User: The target is a DUF5678 domain-containing protein: MSKSHDWIEKERKTLRKKYPEKVILVCESKVVKVFDTPANIQEVFKEADKICGEKDWSWAYISATEERMILWH

The starting nanobody, numbered sequentially like the target, is: EVQLVESGGGVVQPGGSLRLSCAASGFTVSDNIMYWYRQAAGIERELIAAIFLLGQTYYVDSVKGRFTISRDNSENTMYLQMNSLRAEDTGLYYCARSPGSYSGGGYFGSKYLSWGQGTLVTVSS

In silico complex, binder last:
């Protein structure tokens, strides 16, 4: 259960307009990092530990895209 | 109740192979982001492989080309095929799970994972 995920769901409309086709990292109810796609999941985790520390965090990619798009490398 | 049970660990010589299994209950493997982590003595657990909802995979550089993550929806099980094993692959191997999709399209993951108990892999000459 993640408070950051709940915030992303609540703000989805706004976030989709601001960060289409991006991977975003969220903690404390704000976007703290934006990654271009394709992204690296381990780098996302490293940045989350660095920026968010002990805080609850989530990452998201908010667009409904077909599997054939590569989000990760 | 969410459960993850790893199996398939053991002792193997360098260059050998093992296949690890992660049997899941309480959720459907293909509806989740699934991970393999490993932990060597005295080191923090490291992410080594992931499989995403639509089948994309991730591998850390040290295992690319040697390890293959896969899943079988009919068995609700994820696998890690480990080939060309090296001494540095020794450690406790965990599977982990995160929900991976939400309504309105898109993917997500969070800090909080569900973990198995681990299966021990020892690579020794």
């Amino acid at each position: 259960m993640s408070k950051s995920h709940d915030w992303i769901e609540k703000e989805r409309k706004t976030l989709r307009k601001k960060y289409p086709e991006k991977v975003i990292l969220v903690c404390e109810s704000k976007v703290v990092k934006v990654f271009d796609t394709p992204a690296n999941i381990q780098e996302v985790f490293k940045e989350a530990d660095k920026i968010c520390g002990e805080k609850d965090w989530s990452w998201a990619y908010i667009s409904a895209t077909e599997e054939r798009m590569i989000l990760w490398h | 109740e969410v459960q993850l049970v790893e199996s398939g660990g053991g002792v193997v010589q360098p260059g050998g192979s093992l296949r690890l299994s992660c049997a899941a209950s309480g959720f459907t493997v293909s509806d989740n982001i699934m991970y393999w982590y490993r932990q060597a003595a005295g080191i923090e657990r490291e992410l080594i492989a992931a499989i995403f909802l639509l089948g994309q995979t991730y591998y850390v550089d040290s295992v690319k080309g040697r390890f293959t993550i896969s899943r079988d929806n009919s068995e609700n099980t994820m696998y890690l095929q480990m080939n060309s094993l090296r001494a540095e692959d020794t450690g406790l191997y965990y599977c982990a799970r995160s929900p991976g999709s939400y309504s309105g399209g898109g993917y997500f993951g969070s800090k909080y994972l569900s973990w198995g108990q681990g299966t021990l892999v020892t690579v020794s000459s």

All structures and binding effects here come from computation rather than measurement.

With Phe52 to Lys, Leu54 to Arg and Phe108 to Arg, does the binder become less sticky toward the target?

Advisor: Yes, it is predicted to be far less sticky, with no reliable pose. Binder Phe52 originally rests against target Ile41 and Trp72, and binder Phe108 against target His5 and Ala60, while Leu54 makes little contact. Charges probably suit these largely nonpolar patches poorly, though the swaps' effects cannot be separated.

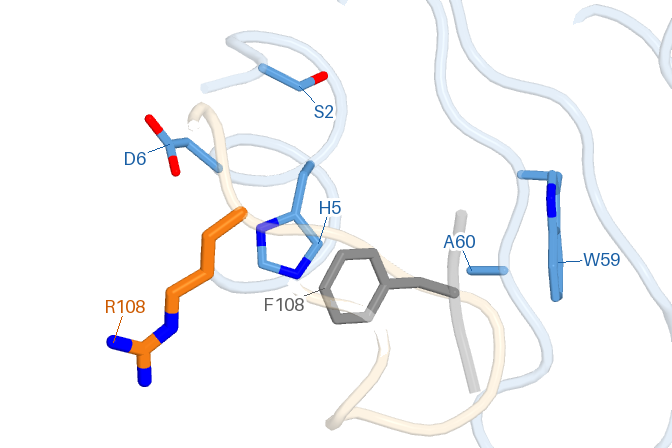
Binder Phe108 to Arg is overlaid on the baseline pose, old side chain gray and new orange, with target His5, Trp59 and Ala60 in blue. These views use one predicted model apiece and draw its polar contacts as dashes; a bond that most other predictions lack is treated as absent in the text.

User: Do Leu54 to Val, Gly104 to Ser and Gly105 to Tyr make this a weaker binder?

Advisor: No, predicted binding is about unchanged, so the baseline stays. Binder Val54 meets target Arg68, and binder Tyr105 lies against target Arg16 and forms a backbone hydrogen bond with Ser63. Hydrogen bonds to target Arg12 and Arg16 disappear, perhaps cancelling those gains.

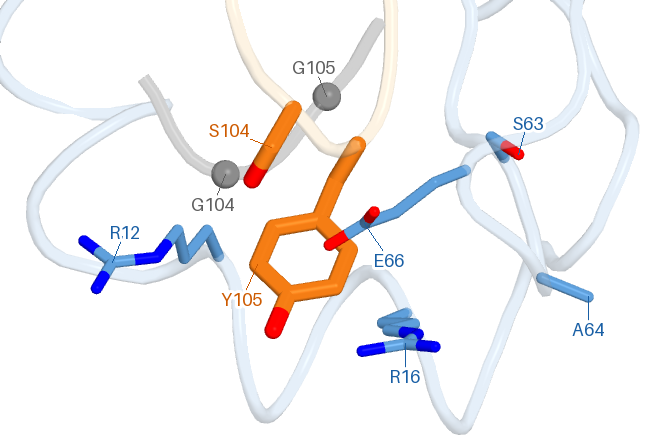
Binder Gly105 to Tyr and Gly104 to Ser appear with target Arg12, Arg16 and Ser63.

User: Can binder swaps Phe52 to Leu, Gly104 to Tyr and Gly109 to Ala be regarded as beneficial?

Advisor: No, they are predicted to be highly detrimental, leaving no dependable pose. The binder gives up its ring against target Ile41 and Trp72, plus two glycines whose backbones bond to target Arg16 and Trp59. Added side chains may crowd those bonds.

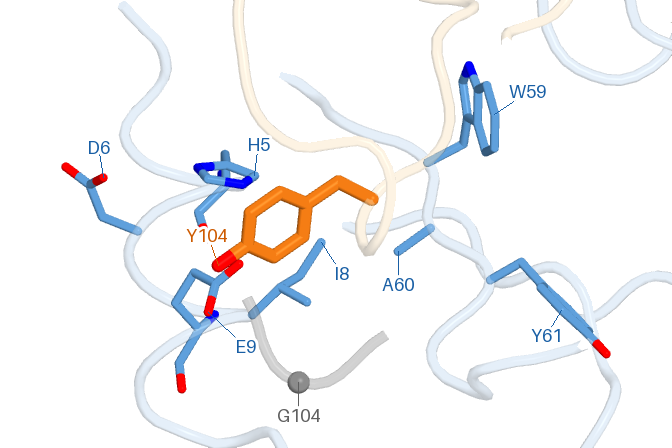
Binder Gly104 to Tyr is overlaid on the baseline pose, with target His5, Ile8 and Glu9.

User: Would you expect Phe108 to Met to help the binder engage?

Advisor: No, modelled engagement seems unaffected, and the swap is not kept. The flexible methionine retains contact with target His5 and Ala60 and also reaches Ile8 and Glu9, suggesting that this patch does not require a ring.

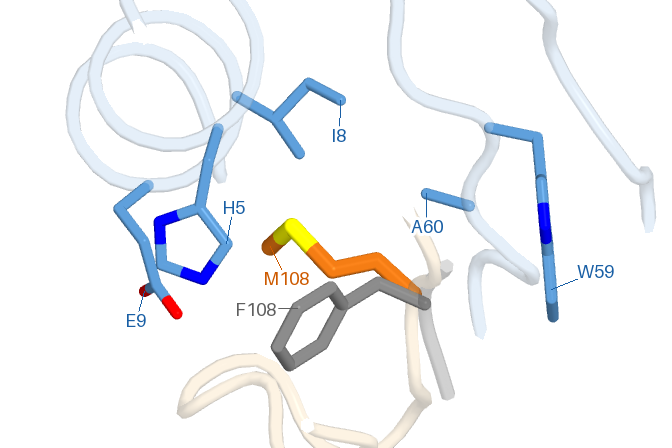
Binder Phe108 to Met appears with target His5, Ile8, Glu9 and Ala60.

User: Weaker or stronger: the binder with Leu54 to His, Gly105 to Asn and Gly109 to Tyr?

Advisor: Far weaker in the prediction, with no clear placement. Of these binder residues, only Gly109 has a firm baseline contact, pairing backbones with target Trp59. Tyrosine might obstruct that, but the other swaps could also be responsible.

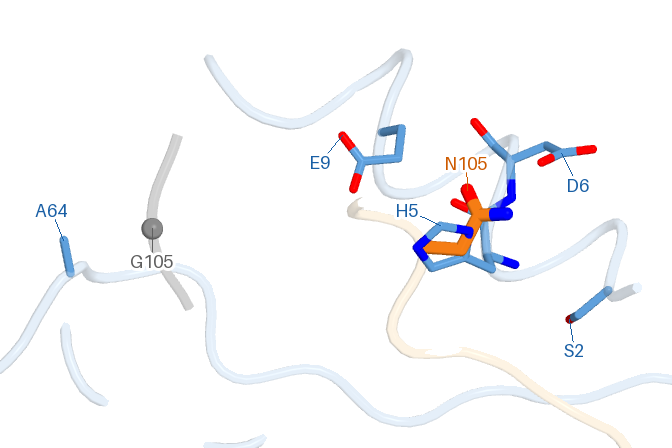
Binder Gly105 to Asn is overlaid on the baseline pose, with target His5, Glu9 and Ala64.

User: Is binder Gln56 to Arg a gain or a loss for binding?

Advisor: A large predicted loss, with no trustworthy pose. The glutamine hydrogen-bonds to the backbone of target Met69 and Leu71 and touches Ile70. The longer, charged arginine probably cannot reproduce that geometry.

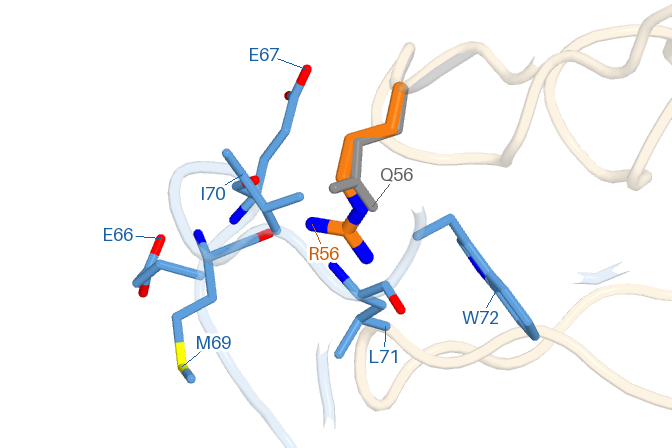
Binder Gln56 to Arg is overlaid on the baseline pose, with target Met69, Ile70 and Leu71.

User: With Ser110 to Pro, does the binder become less sticky?

Advisor: Yes, much less sticky as modelled, and its placement is uncertain. The serine only grazes the target, but its neighbours pair backbones with target Trp59 and Trp57. Proline's rigid ring may distort that stretch.

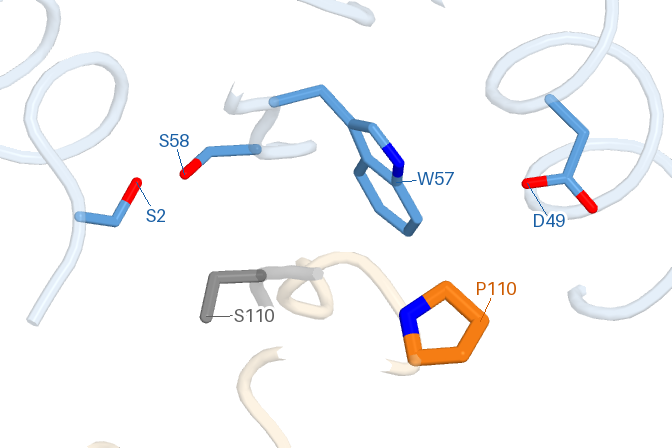
Binder Ser110 to Pro is overlaid on the baseline pose, with target Trp57 and Ser58.

User: Does Gly105 to Leu make this a weaker binder?

Advisor: Yes, far weaker by prediction, without a settled pose. The glycine merely brushes target Arg16, Ile62 and Ser63. An earlier variant tolerates tyrosine here alongside other swaps, so neither size alone nor the contacts explain this.

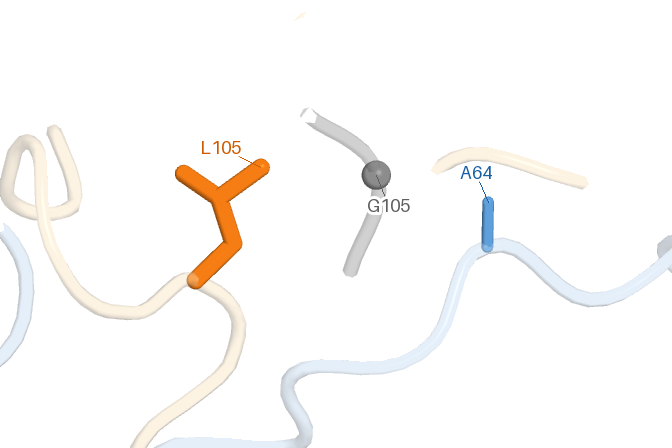
Binder Gly105 to Leu is overlaid on the baseline pose, with target Ala64.

User: Can binder swaps Leu54 to Lys, Gly55 to Arg and Tyr107 to Leu be considered beneficial?

Advisor: No, their computed effect is strongly detrimental, and no convincing pose emerges. Binder Tyr107 lies against target Trp59, Tyr61 and Leu71, whereas the other two positions hardly engage. Losing the ring may matter, as may the added charges.

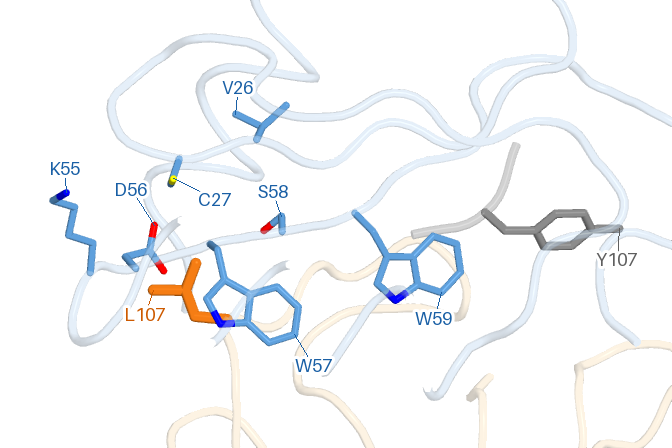
Binder Tyr107 to Leu is overlaid on the baseline pose, with target Trp57 and Trp59.

User: Would you expect Gly106 to Phe to help the binder engage?

Advisor: Yes, it is predicted to help, and this variant becomes the baseline. Where glycine only skims the surface, the ring nestles against target Ile8, Arg12, Leu15, Arg16 and Ile62. It likely fills a hollow lined by nonpolar side chains and arginine stems, outweighing contacts lost at target Ile70 and Leu71.

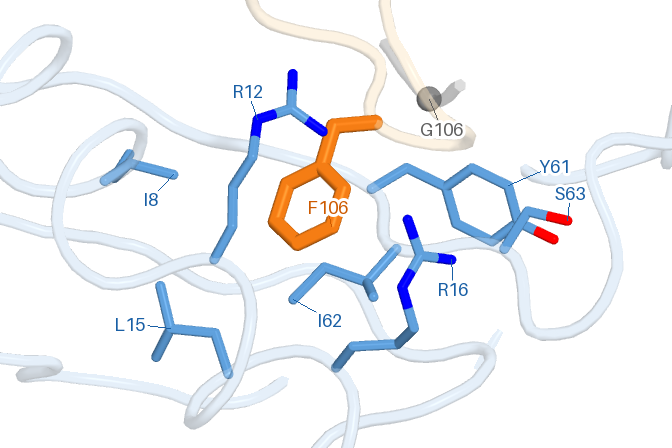
Binder Gly106 to Phe appears with target Ile8, Arg12, Leu15, Arg16 and Ile62.

User: Weaker or stronger: the binder with Ile33 to Gly?

Advisor: Weaker, as computed. The isoleucine leans on target Trp59, while glycine makes no lasting contact, presumably leaving that ring less covered.

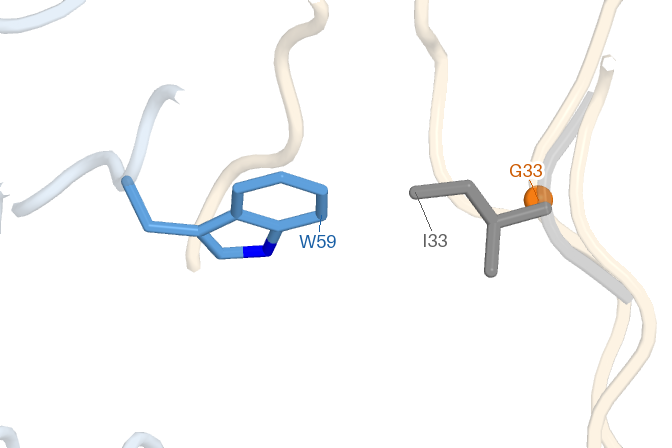
Binder Ile33 to Gly appears with target Trp59.

User: Are binder Tyr58 to Phe, Phe108 to Met and Ser110 to Gly together a gain or a loss?

Advisor: A predicted gain, and all three join the baseline. Binder Phe58, lacking the hydroxyl, keeps contact with target Ile41 and adds His73. The methionine holds target His5, Ile8 and Ala60 but drops Glu9, and the glycine, like serine, scarcely touches. No single swap earns the credit, and methionine alone is neutral on the earlier baseline.

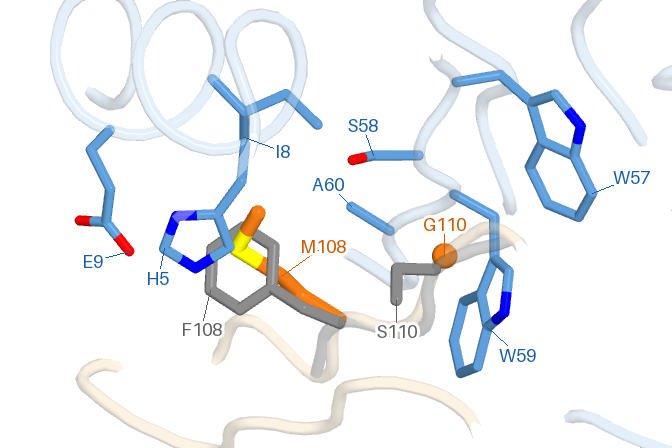
Binder Phe108 to Met and Ser110 to Gly appear with target His5, Ile8, Trp57 and Ala60.

User: With Ile33 to Phe, Ser103 to Ala and Gly105 to Asp, does the binder become less sticky?

Advisor: Yes, far less sticky in the prediction, with its pose unresolved. In the baseline, the isoleucine touches target Trp59, while the serine and glycine backbones bond to target Arg12 and Ser63, respectively. Extra bulk or charge could upset this fit.

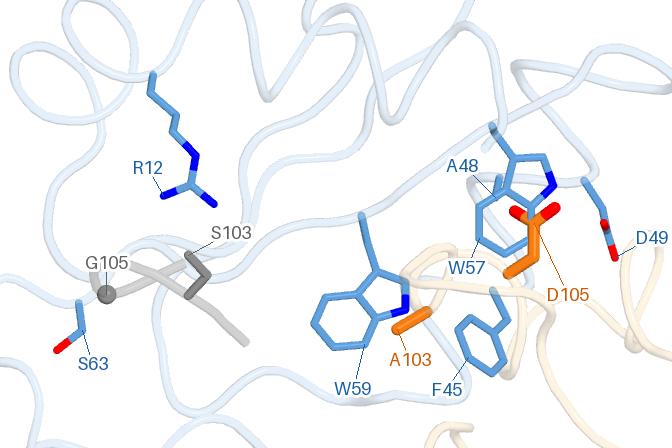
Binder Gly105 to Asp and Ser103 to Ala are overlaid on the baseline pose, with target Arg12, Trp59 and Ser63.

User: Does Gly100 to Pro weaken the binder?

Advisor: Yes, predicted binding is far weaker, with no reliable placement. This glycine has no steady target contact, so the effect may be indirect, with proline restricting the shape of the binder's CDR3 loop.

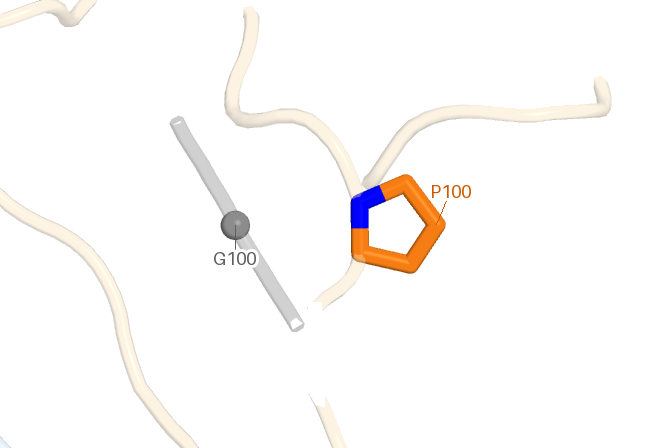
Binder Gly100 to Pro appears with no target residue close enough to draw.

User: Can binder Ser103 to Asp be regarded as beneficial?

Advisor: No, it is predicted to be detrimental. Aspartate keeps the backbone hydrogen bond to target Arg12 and adds a salt bridge to it, so the contacts do not explain the loss. Stripping water from the charge may cost more than the pairing returns.

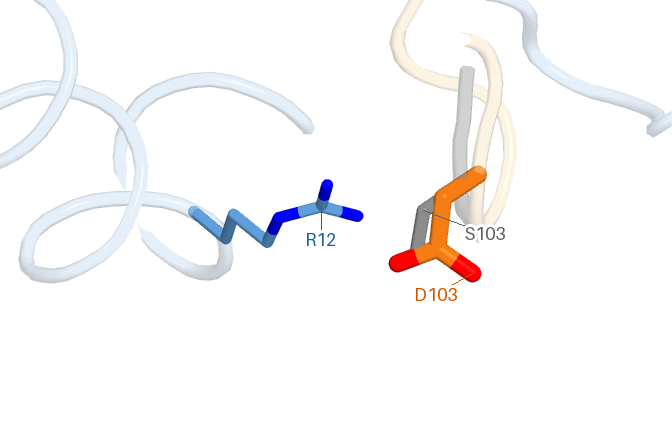
Binder Ser103 to Asp appears with target Arg12.

User: Would you expect Tyr107 to Arg to help the binder engage?

Advisor: No, it is expected to hinder engagement greatly, leaving no credible pose. The tyrosine pairs backbones with target Tyr61 and rests against that residue and Leu71. A flexible, charged chain probably replaces its ring poorly.

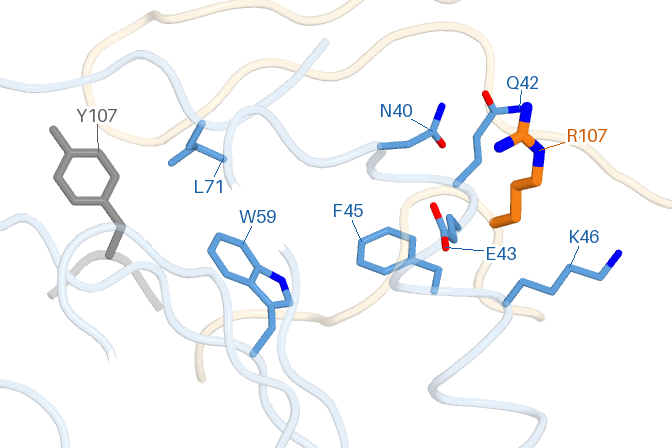
Binder Tyr107 to Arg is overlaid on the baseline pose, with target Phe45, Trp59 and Leu71.

User: Weaker or stronger: the binder with Met108 to Gly?

Advisor: Far weaker, as modelled. Methionine covers target His5, Ile8 and Ala60, whereas glycine only grazes Trp59 and Ala60. This patch seems to need a sizeable nonpolar side chain.

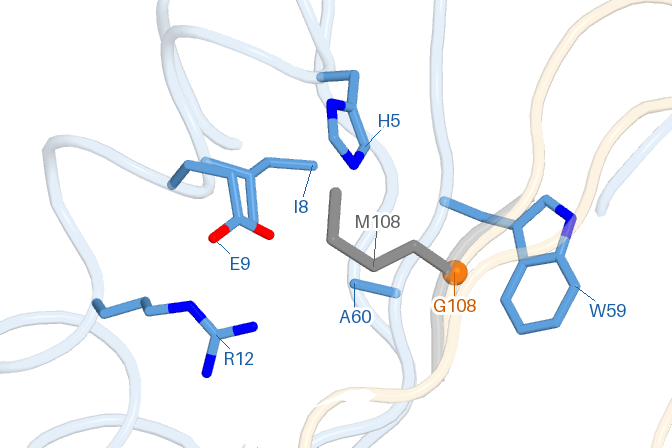
Binder Met108 to Gly appears with target His5, Ile8, Trp59 and Ala60.

User: Which design is best overall, and what does this target want?

Advisor: The best binder carries Tyr58 to Phe, Gly106 to Phe, Phe108 to Met and Ser110 to Gly. It is predicted to bind far better than the start, with moderate confidence in its interface.

Its sequence is: EVQLVESGGGVVQPGGSLRLSCAASGFTVSDNIMYWYRQAAGIERELIAAIFLLGQTFYVDSVKGRFTISRDNSENTMYLQMNSLRAEDTGLYYCARSPGSYSGGFYMGGKYLSWGQGTLVTVSS

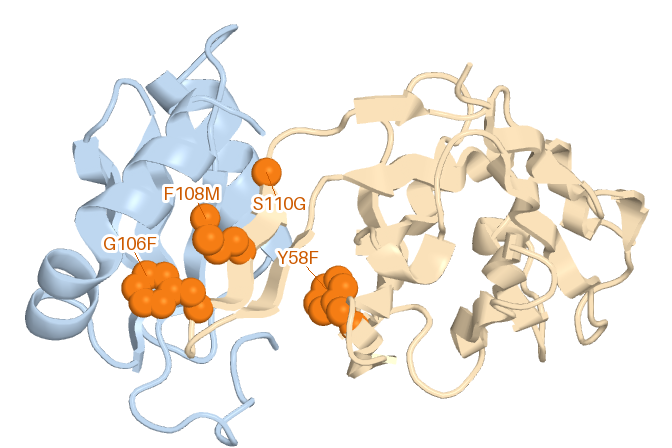
The final complex shows the target in pale blue, the binder in pale orange and the changed side chains as orange spheres.

The predictions favor a CDR3 loop whose positions 105, 107, 109 and 111 pair backbones with target Ser63, Tyr61, Trp59 and Trp57. Along that stretch, they favor phenylalanine at binder 106 against target Ile8, Leu15 and Ile62, tyrosine at 107 against target Tyr61 and Leu71, and methionine or phenylalanine at 108 against target His5 and Ala60.

Elsewhere, the favored binder keeps nonpolar Ile33 on target Trp59, rings at 52 and 58 around target Ile41, and glutamine at 56 beside target Met69.

The predictions argue against proline at binder 100 or 110, arginine at 56 or 107, aspartate at 103, leucine at 105, and glycine at 33 or 108. Keeping binder Gly109 also looks prudent, though that evidence comes only from combined swaps.